Student: The target is a DUF2538 family protein from an unclassified Fictibacillus.
Target sequence: MYFTNKSHYENYELLMSKYDEGVQYEASIYIAAVPEIFNAIDLSKLDSSSPLFALTSWNDVEEKHEFTAAQLTGATRRMCELGLSLYNGYSANLDEILSSVIDEKMVRVLFQAMKIRTVNFRYETV
Starting binder, a nanobody, with both chains numbered sequentially: QVQLQESGGGLVQAGGSLRLSCAASGTTSNIIYSGWYRQAPGKEREFVATILESGRTDYADSVKGRFTISRDNAKNTVYLQMNSLKPEDTAVYYCAVVRYSGYRKRYWGQGTQVTVSS

In silico complex, binder last:
Amino acid sequence: MYFTNKSHYENYELLMSKYDEGVQYEASIYIAAVPEIFNAIDLSKLDSSSPLFALTSWNDVEEKHEFTAAQLTGATRRMCELGLSLYNGYSANLDEILSSVIDEKMVRVLFQAMKIRTVNFRYETV
Amino acid sequence: QVQLQESGGGLVQAGGSLRLSCAASGTTSNIIYSGWYRQAPGKEREFVATILESGRTDYADSVKGRFTISRDNAKNTVYLQMNSLKPEDTAVYYCAVVRYSGYRKRYWGQGTQVTVSS
């Protein structure tokens, strides 16, 4: 499994130890564990849902969740949107994500997260 | 194959302390993390504390400042020091380890009962 560095790996295992859930949790946790994203999470706000929700606030005027954590960049916000989309179908625009996330390591993270979510991805053998 | 044996549970008065132990045997290499979890009657099992291979720790908010997870690598044993116990801490406490050998596998102990009386 691809990790950008040791911190990404350790953050992933830390979050995995708290949830112990299926592939939807695992895919969103894998994205949440990216150091730039993880460092923005207030761990006291964690609940039984994806840790990525700790980076959102409810917009009463527009009646929707938004990624409002000040530490997120345009690229890391787009990554978080993909992560919640893999978790529960949160609306995300793939064109905007792939246009904003251009760093090779972060692109590898996006593909790895989708691979985690796809439990049946394997080659058939004869 | 990892076998886990918990010990140290029992009956204690509120405000008291207990130390739980979790001894691992079998193939104990490549343990990624160890953790403590608890299950009260009629509730789902919940996270209590974790210690990573690196020594990094984290705790559930409900136990922060009262519980401490630690590890003795020479004994392959993980501990949970529980101070200032409350009746709400009453549960069966389970240790678990996750080992990597090409894939992650979680191993559970059988659990030890902790009962905190008022």

Tutor: Every structure and every effect on binding discussed here is computed, and none has been tested in the lab.

Student: First mutant: S54->H + R106->Q. In the baseline, the binder's S54, in CDR2, hydrogen-bonds to the target's E10, while R106, in CDR3, only grazes the target's M16 and S17. If both edits went into the binder, would the complex be predicted to be more or less stable?

Tutor: Less stable, by a large predicted margin, so the baseline stays as it is. Neither H54 nor Q106 settles into a reliable modelled contact. One likely factor is that Q gives up arginine's positive charge beside an acidic stretch of the target, but with two edits made together, the blame can't be divided.

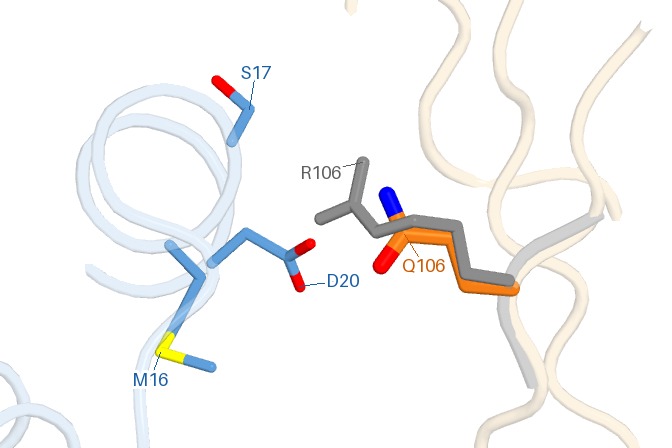
The binder's R106->Q edit laid onto the earlier design's pose, with the old side chain gray, the new one orange, and the target's M16, S17 and D20 blue. Throughout, dashed lines are the polar contacts of just the one model drawn; the description keeps to bonds found in a majority of the models.

Student: Next, D58->T. D58, in CDR2, packs against the target's L14 and forms a salt bridge with its K18. Is this edit predicted to strengthen binding?

Tutor: No, predicted binding gets weaker, and D58 stays. T58 has no dependable contact in the model. Threonine carries no charge to pair with K18 and is too small to offer much greasy surface to L14, which probably explains the loss.

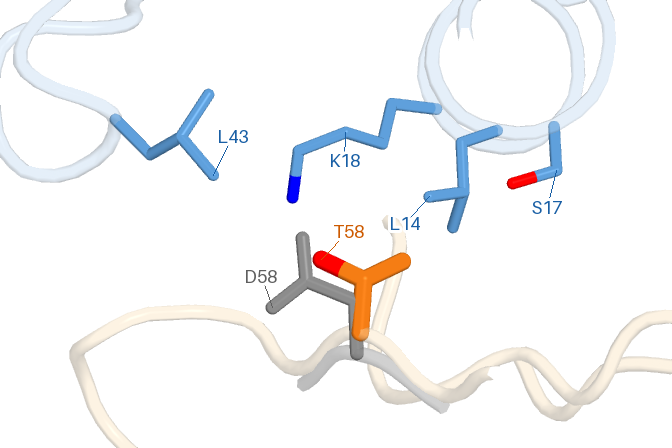
The binder's D58->T edit, with the target's L14, S17, K18 and L43.

Student: Now Y33->S. Y33 sits in CDR1 and packs on the target's E13 and S17. Does the S33 mutant bind the target more tightly than the baseline, as predicted?

Tutor: Yes, more tightly in the prediction, so S33 joins the baseline. The contacts don't explain why. S33 merely brushes E13, and the binder's T50 loses its hydrogen bond to the target's S17. The one gain is that the binder's R56 now packs on L14, which seems modest compensation.

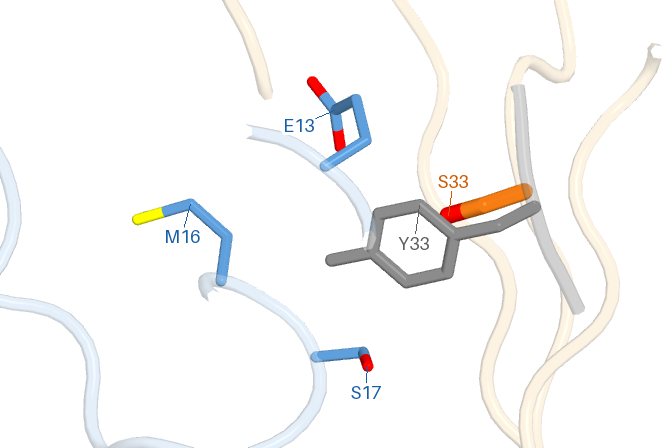
The binder's Y33->S edit, with the target's E13, M16 and S17.

Student: With S33 in place, take I32->L. I32, also in CDR1, packs on the target's E13. Would the complex be expected to become more or less stable?

Tutor: Less stable, according to the prediction, so I32 stays. L32 packs on the same E13, and both side chains are greasy and equal in size, so the listed contacts give no reason for the drop.

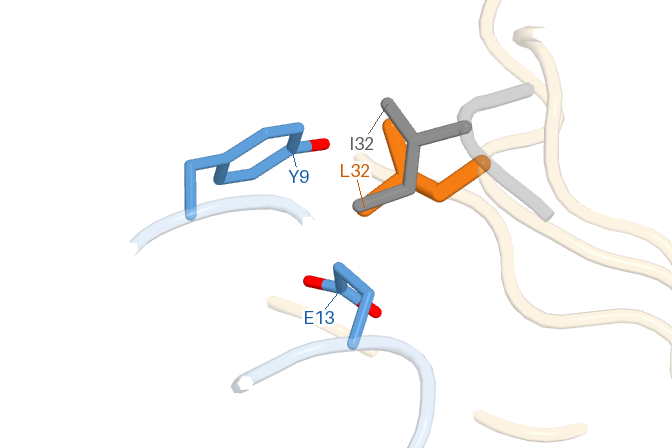
The binder's I32->L edit, with the target's Y9 and E13.

Student: Then a double mutant, D58->W + V98->A. D58 still has L14 and the salt bridge with K18; V98, in CDR3, touches the target's E13 only lightly. Do these edits strengthen the predicted binding?

Tutor: Yes, predicted binding gets stronger, and both edits enter the baseline. W58 packs on the target's L14, L15, K18 and L46, while A98 makes no steady contact. Elsewhere, the binder's R106 gains a hydrogen bond to the backbone of S17, and R104 loses its packing on E13. A broad aromatic ring plausibly suits this leucine-rich patch better than a small charged group, though this mutant alone can't separate W58's effect from A98's.

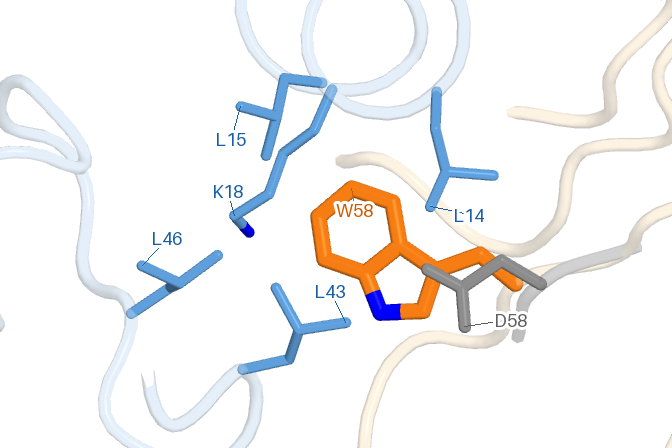
The binder's D58->W edit, with the target's L14, L15, K18, L43 and L46.

Student: I32->L lost out earlier. I32 still packs on E13, but the baseline now carries W58 and A98. Is the L32 mutant now predicted to bind more tightly than the baseline?

Tutor: Yes, more tightly this time, and L32 is carried forward. L32 again packs on E13, but now the neighboring S33 both packs on E13 and hydrogen-bonds to it. The same edit has changed sign with its surroundings, so its value seems to depend on them; how is not clear from the contacts.

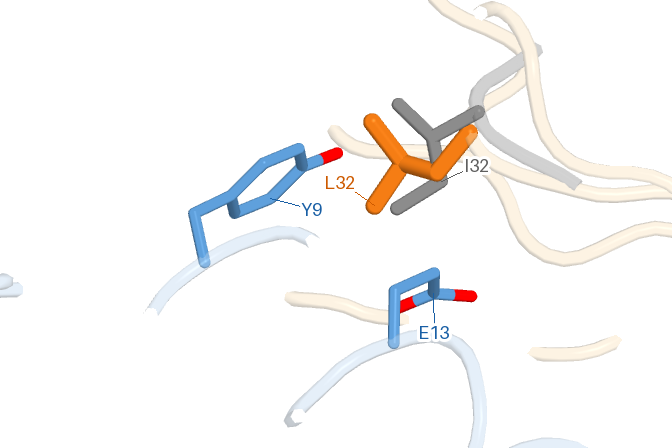
The binder's I32->L edit in the W58 and A98 background, with the target's Y9 and E13.

Student: On to CDR3 with R104->P. R104 forms salt bridges with the target's E13 and D20 and packs on M16. Would the complex be predicted to be more or less stable?

Tutor: Far less stable in the prediction, so R104 stays. P104 finds no trustworthy position against the target. Proline has no charge, so it can't replace the salt bridges to those two acidic residues, and that is the likely cause.

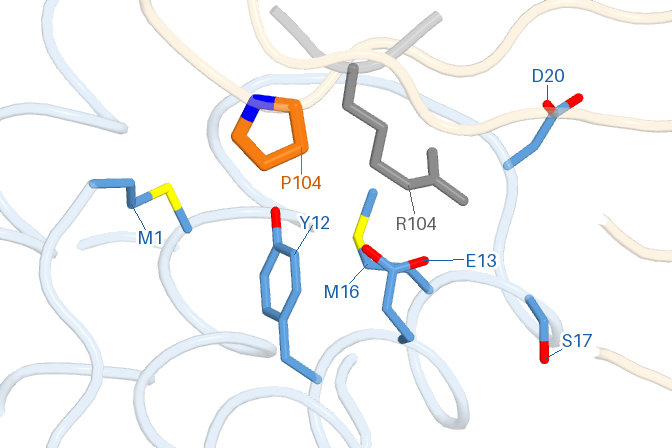
The binder's R104->P edit, with the target's M1, Y12, E13, M16, S17 and D20.

Student: What about S33->K? S33 hydrogen-bonds to E13 and packs on it, and lysine would bring a positive charge to that acidic residue. Does the edit strengthen predicted binding?

Tutor: No, it gets much weaker in the prediction, and S33 is kept. The model can't place K33 with any certainty, so the contacts don't show why. The result does suggest that a matching charge isn't enough at this position.

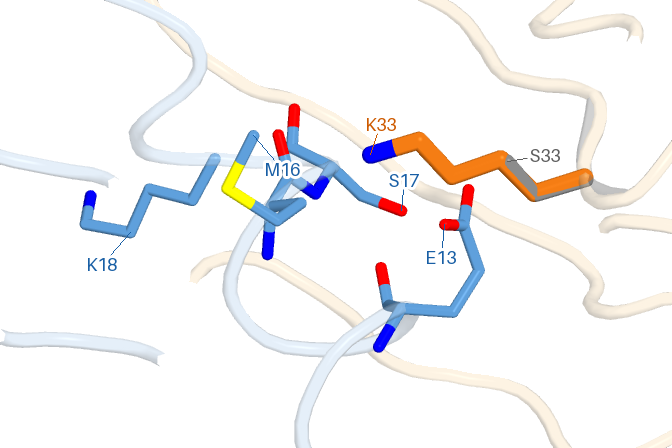
The binder's S33->K edit laid onto the earlier design's pose, with the target's E13, M16, S17 and K18.

Student: R106->Q comes up again, this time alone. R106 now hydrogen-bonds to the backbone of the target's M16 and S17, and it packs on D20 and forms a salt bridge with it. Is the Q106 mutant predicted to bind more tightly than the baseline?

Tutor: No, far less tightly, so R106 stays. Q106 is left with a faint touch on D20. The binder's L32 picks up packing on Y9 and R104 on Y12, but that evidently doesn't make up for it. Glutamine is polar but uncharged, so losing the salt bridge to D20 is the probable reason.

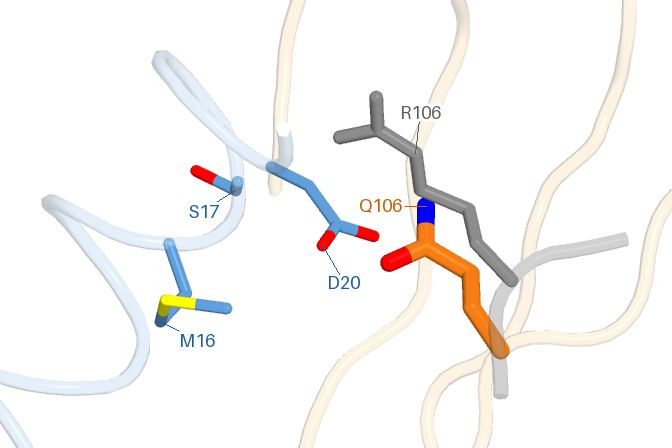
The binder's R106->Q edit as a single change, with the target's M16, S17 and D20.

Student: Back to CDR1: L32->Y. L32 packs on E13. If tyrosine replaced it, would the complex be expected to be more or less stable?

Tutor: Much less stable, the prediction says, and L32 remains. Y32 actually touches more, packing on both Y9 and E13, and the binder's R106 gains a hydrogen bond to the backbone of Y19. But S33 loses its packing on E13, and R104 its salt bridge with D20. Tyrosine's bulk may disturb these neighbors.

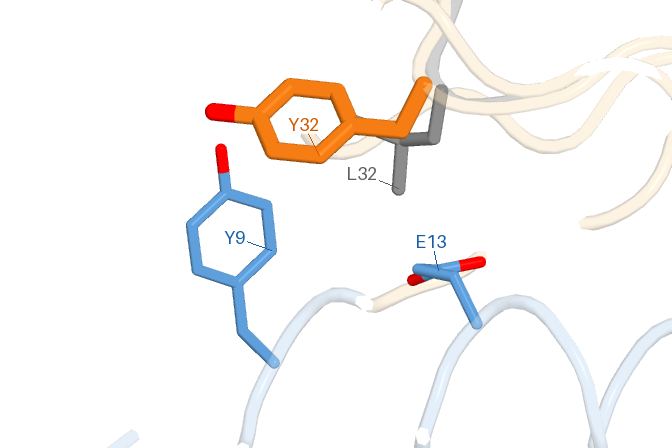
The binder's L32->Y edit, with the target's Y9 and E13.

Student: R104->H, then. R104 still has its salt bridges with E13 and D20 and its packing on M16. Does histidine strengthen the predicted binding?

Tutor: No, predicted binding weakens greatly, so R104 is retained. H104 has no reliable contact in the model. Histidine is shorter than arginine and mostly uncharged at neutral pH, so it is probably a poor partner for two acidic residues.

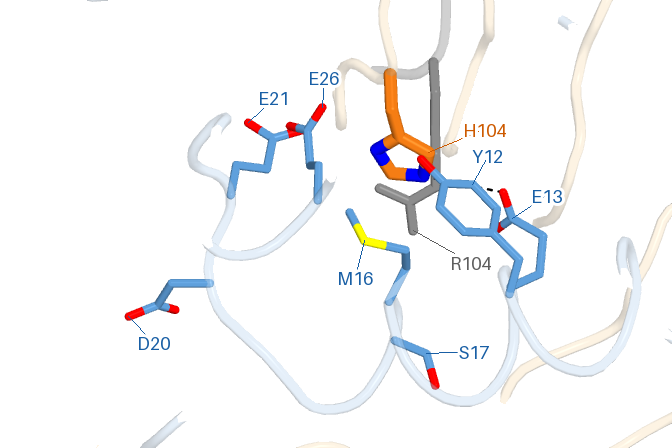
The binder's R104->H edit, with the target's Y12, E13, M16, S17, D20, E21 and E26.

Student: Consider A98->L. A98 has only a marginal touch on the target's E13. Does the L98 mutant bind more tightly than the baseline in the prediction?

Tutor: No, far less tightly, and A98 stays. L98 can't be placed confidently. Leucine is larger than alanine, and larger than the original valine, so there may be too little room for it.

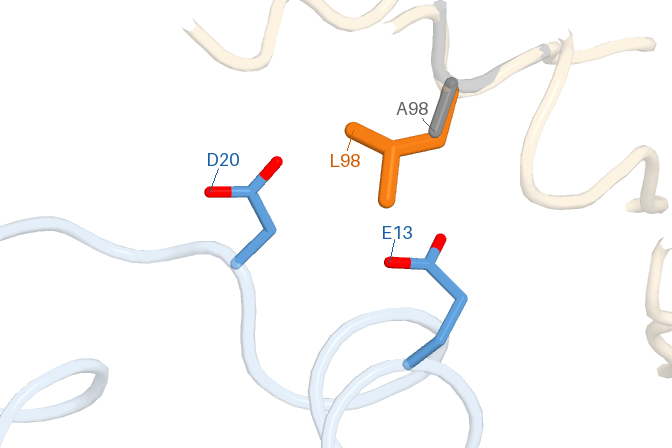
The binder's A98->L edit laid onto the earlier design's pose, with the target's E13 and D20.

Student: Suppose L32 is cut right back: L32->G. That should cost its packing on E13. Is the complex predicted to be more or less stable?

Tutor: About equally stable, so the baseline keeps L32. G32 just skims Y9 and E13, but the binder's Y100 gains a hydrogen bond to E13, which may offset the lost packing.

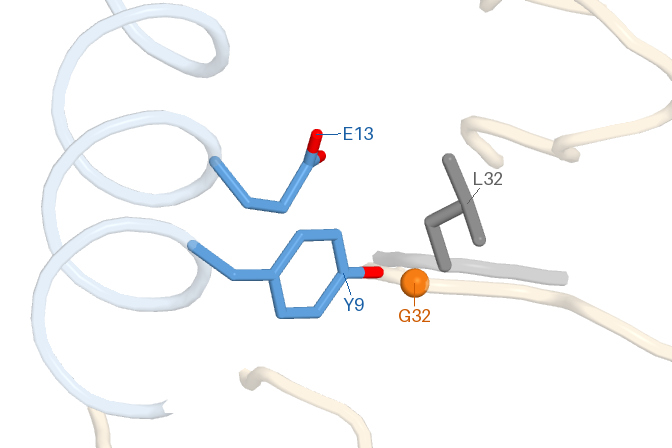
The binder's L32->G edit, with the target's Y9 and E13.

Student: And L32->R? It would put a positive charge where L32 packs on the acidic E13. Does that strengthen predicted binding?

Tutor: No, it becomes much weaker in the prediction, and L32 stays. R32 has no clear modelled placement, so the contacts leave the cause open. As with K33, a charge opposite to E13's is no guarantee of a gain.

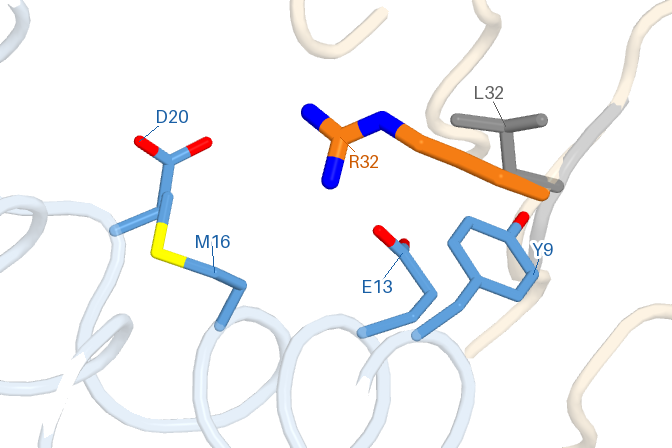
The binder's L32->R edit laid onto the earlier design's pose, with the target's Y9, E13, M16 and D20.

Student: Now W58->D, which restores the original residue. W58 packs on the target's L14, L15, K18, L43 and L46. Is the D58 mutant predicted to bind more tightly than the baseline?

Tutor: No, far less tightly, so W58 stays. D58 recovers its salt bridge with K18 but packs only on L14. R106 gains hydrogen bonds to the backbone of Y19 and, through its own backbone, to E21; F47 loses its packing on S17, and R104 its salt bridge with D20. Here the edit stands alone, so in this background the tryptophan itself matters, probably through its greasy surface.

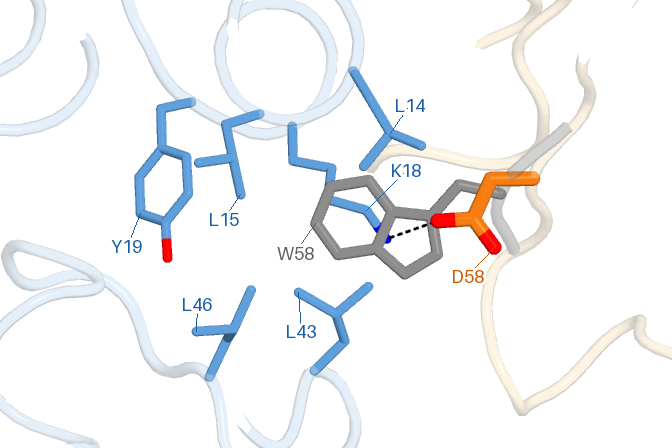
The binder's W58->D edit, with the target's L14, L15, K18, Y19, L43 and L46.

Student: So which design ends up on top?

Tutor: The baseline carrying L32, S33, W58 and A98, predicted to bind far better than the starting nanobody.
Final binder sequence: QVQLQESGGGLVQAGGSLRLSCAASGTTSNILSSGWYRQAPGKEREFVATILESGRTWYADSVKGRFTISRDNAKNTVYLQMNSLKPEDTAVYYCAVARYSGYRKRYWGQGTQVTVSS

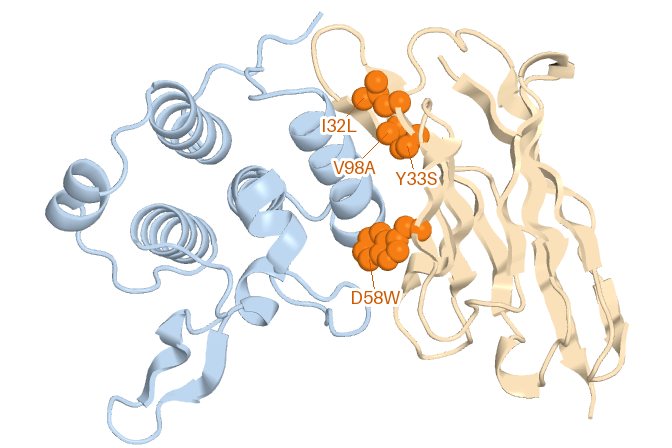
The whole final complex, with the target pale blue, the binder pale orange, and the side chains that differ from the start as orange spheres.

Student: What does this target want from a binder?

Tutor: The predictions favor a large aromatic at 58, over the target's leucines and K18. Threonine fell short of aspartate there early on, and aspartate fell far short of tryptophan later. They also favor arginine at 104 and 106, facing the acidic E13 and D20; proline and histidine failed at 104, as did glutamine at 106.

In CDR1, serine is favored over tyrosine or lysine at 33. Position 32 accepts leucine or glycine about equally, but not tyrosine or arginine, and the choice between isoleucine and leucine depended on the background. At 98, keep the side chain small: leucine did badly, though alanine's own benefit over valine was never separated from W58's.

S54 hydrogen-bonds to E10 in the model, but its replacement was tried only alongside another edit, so its importance is uncertain. T50, L52 and R56 also make modelled contacts, yet were never varied. Above all, avoid trading away the arginines' charge, and don't assume that adding positive charge near E13 will help.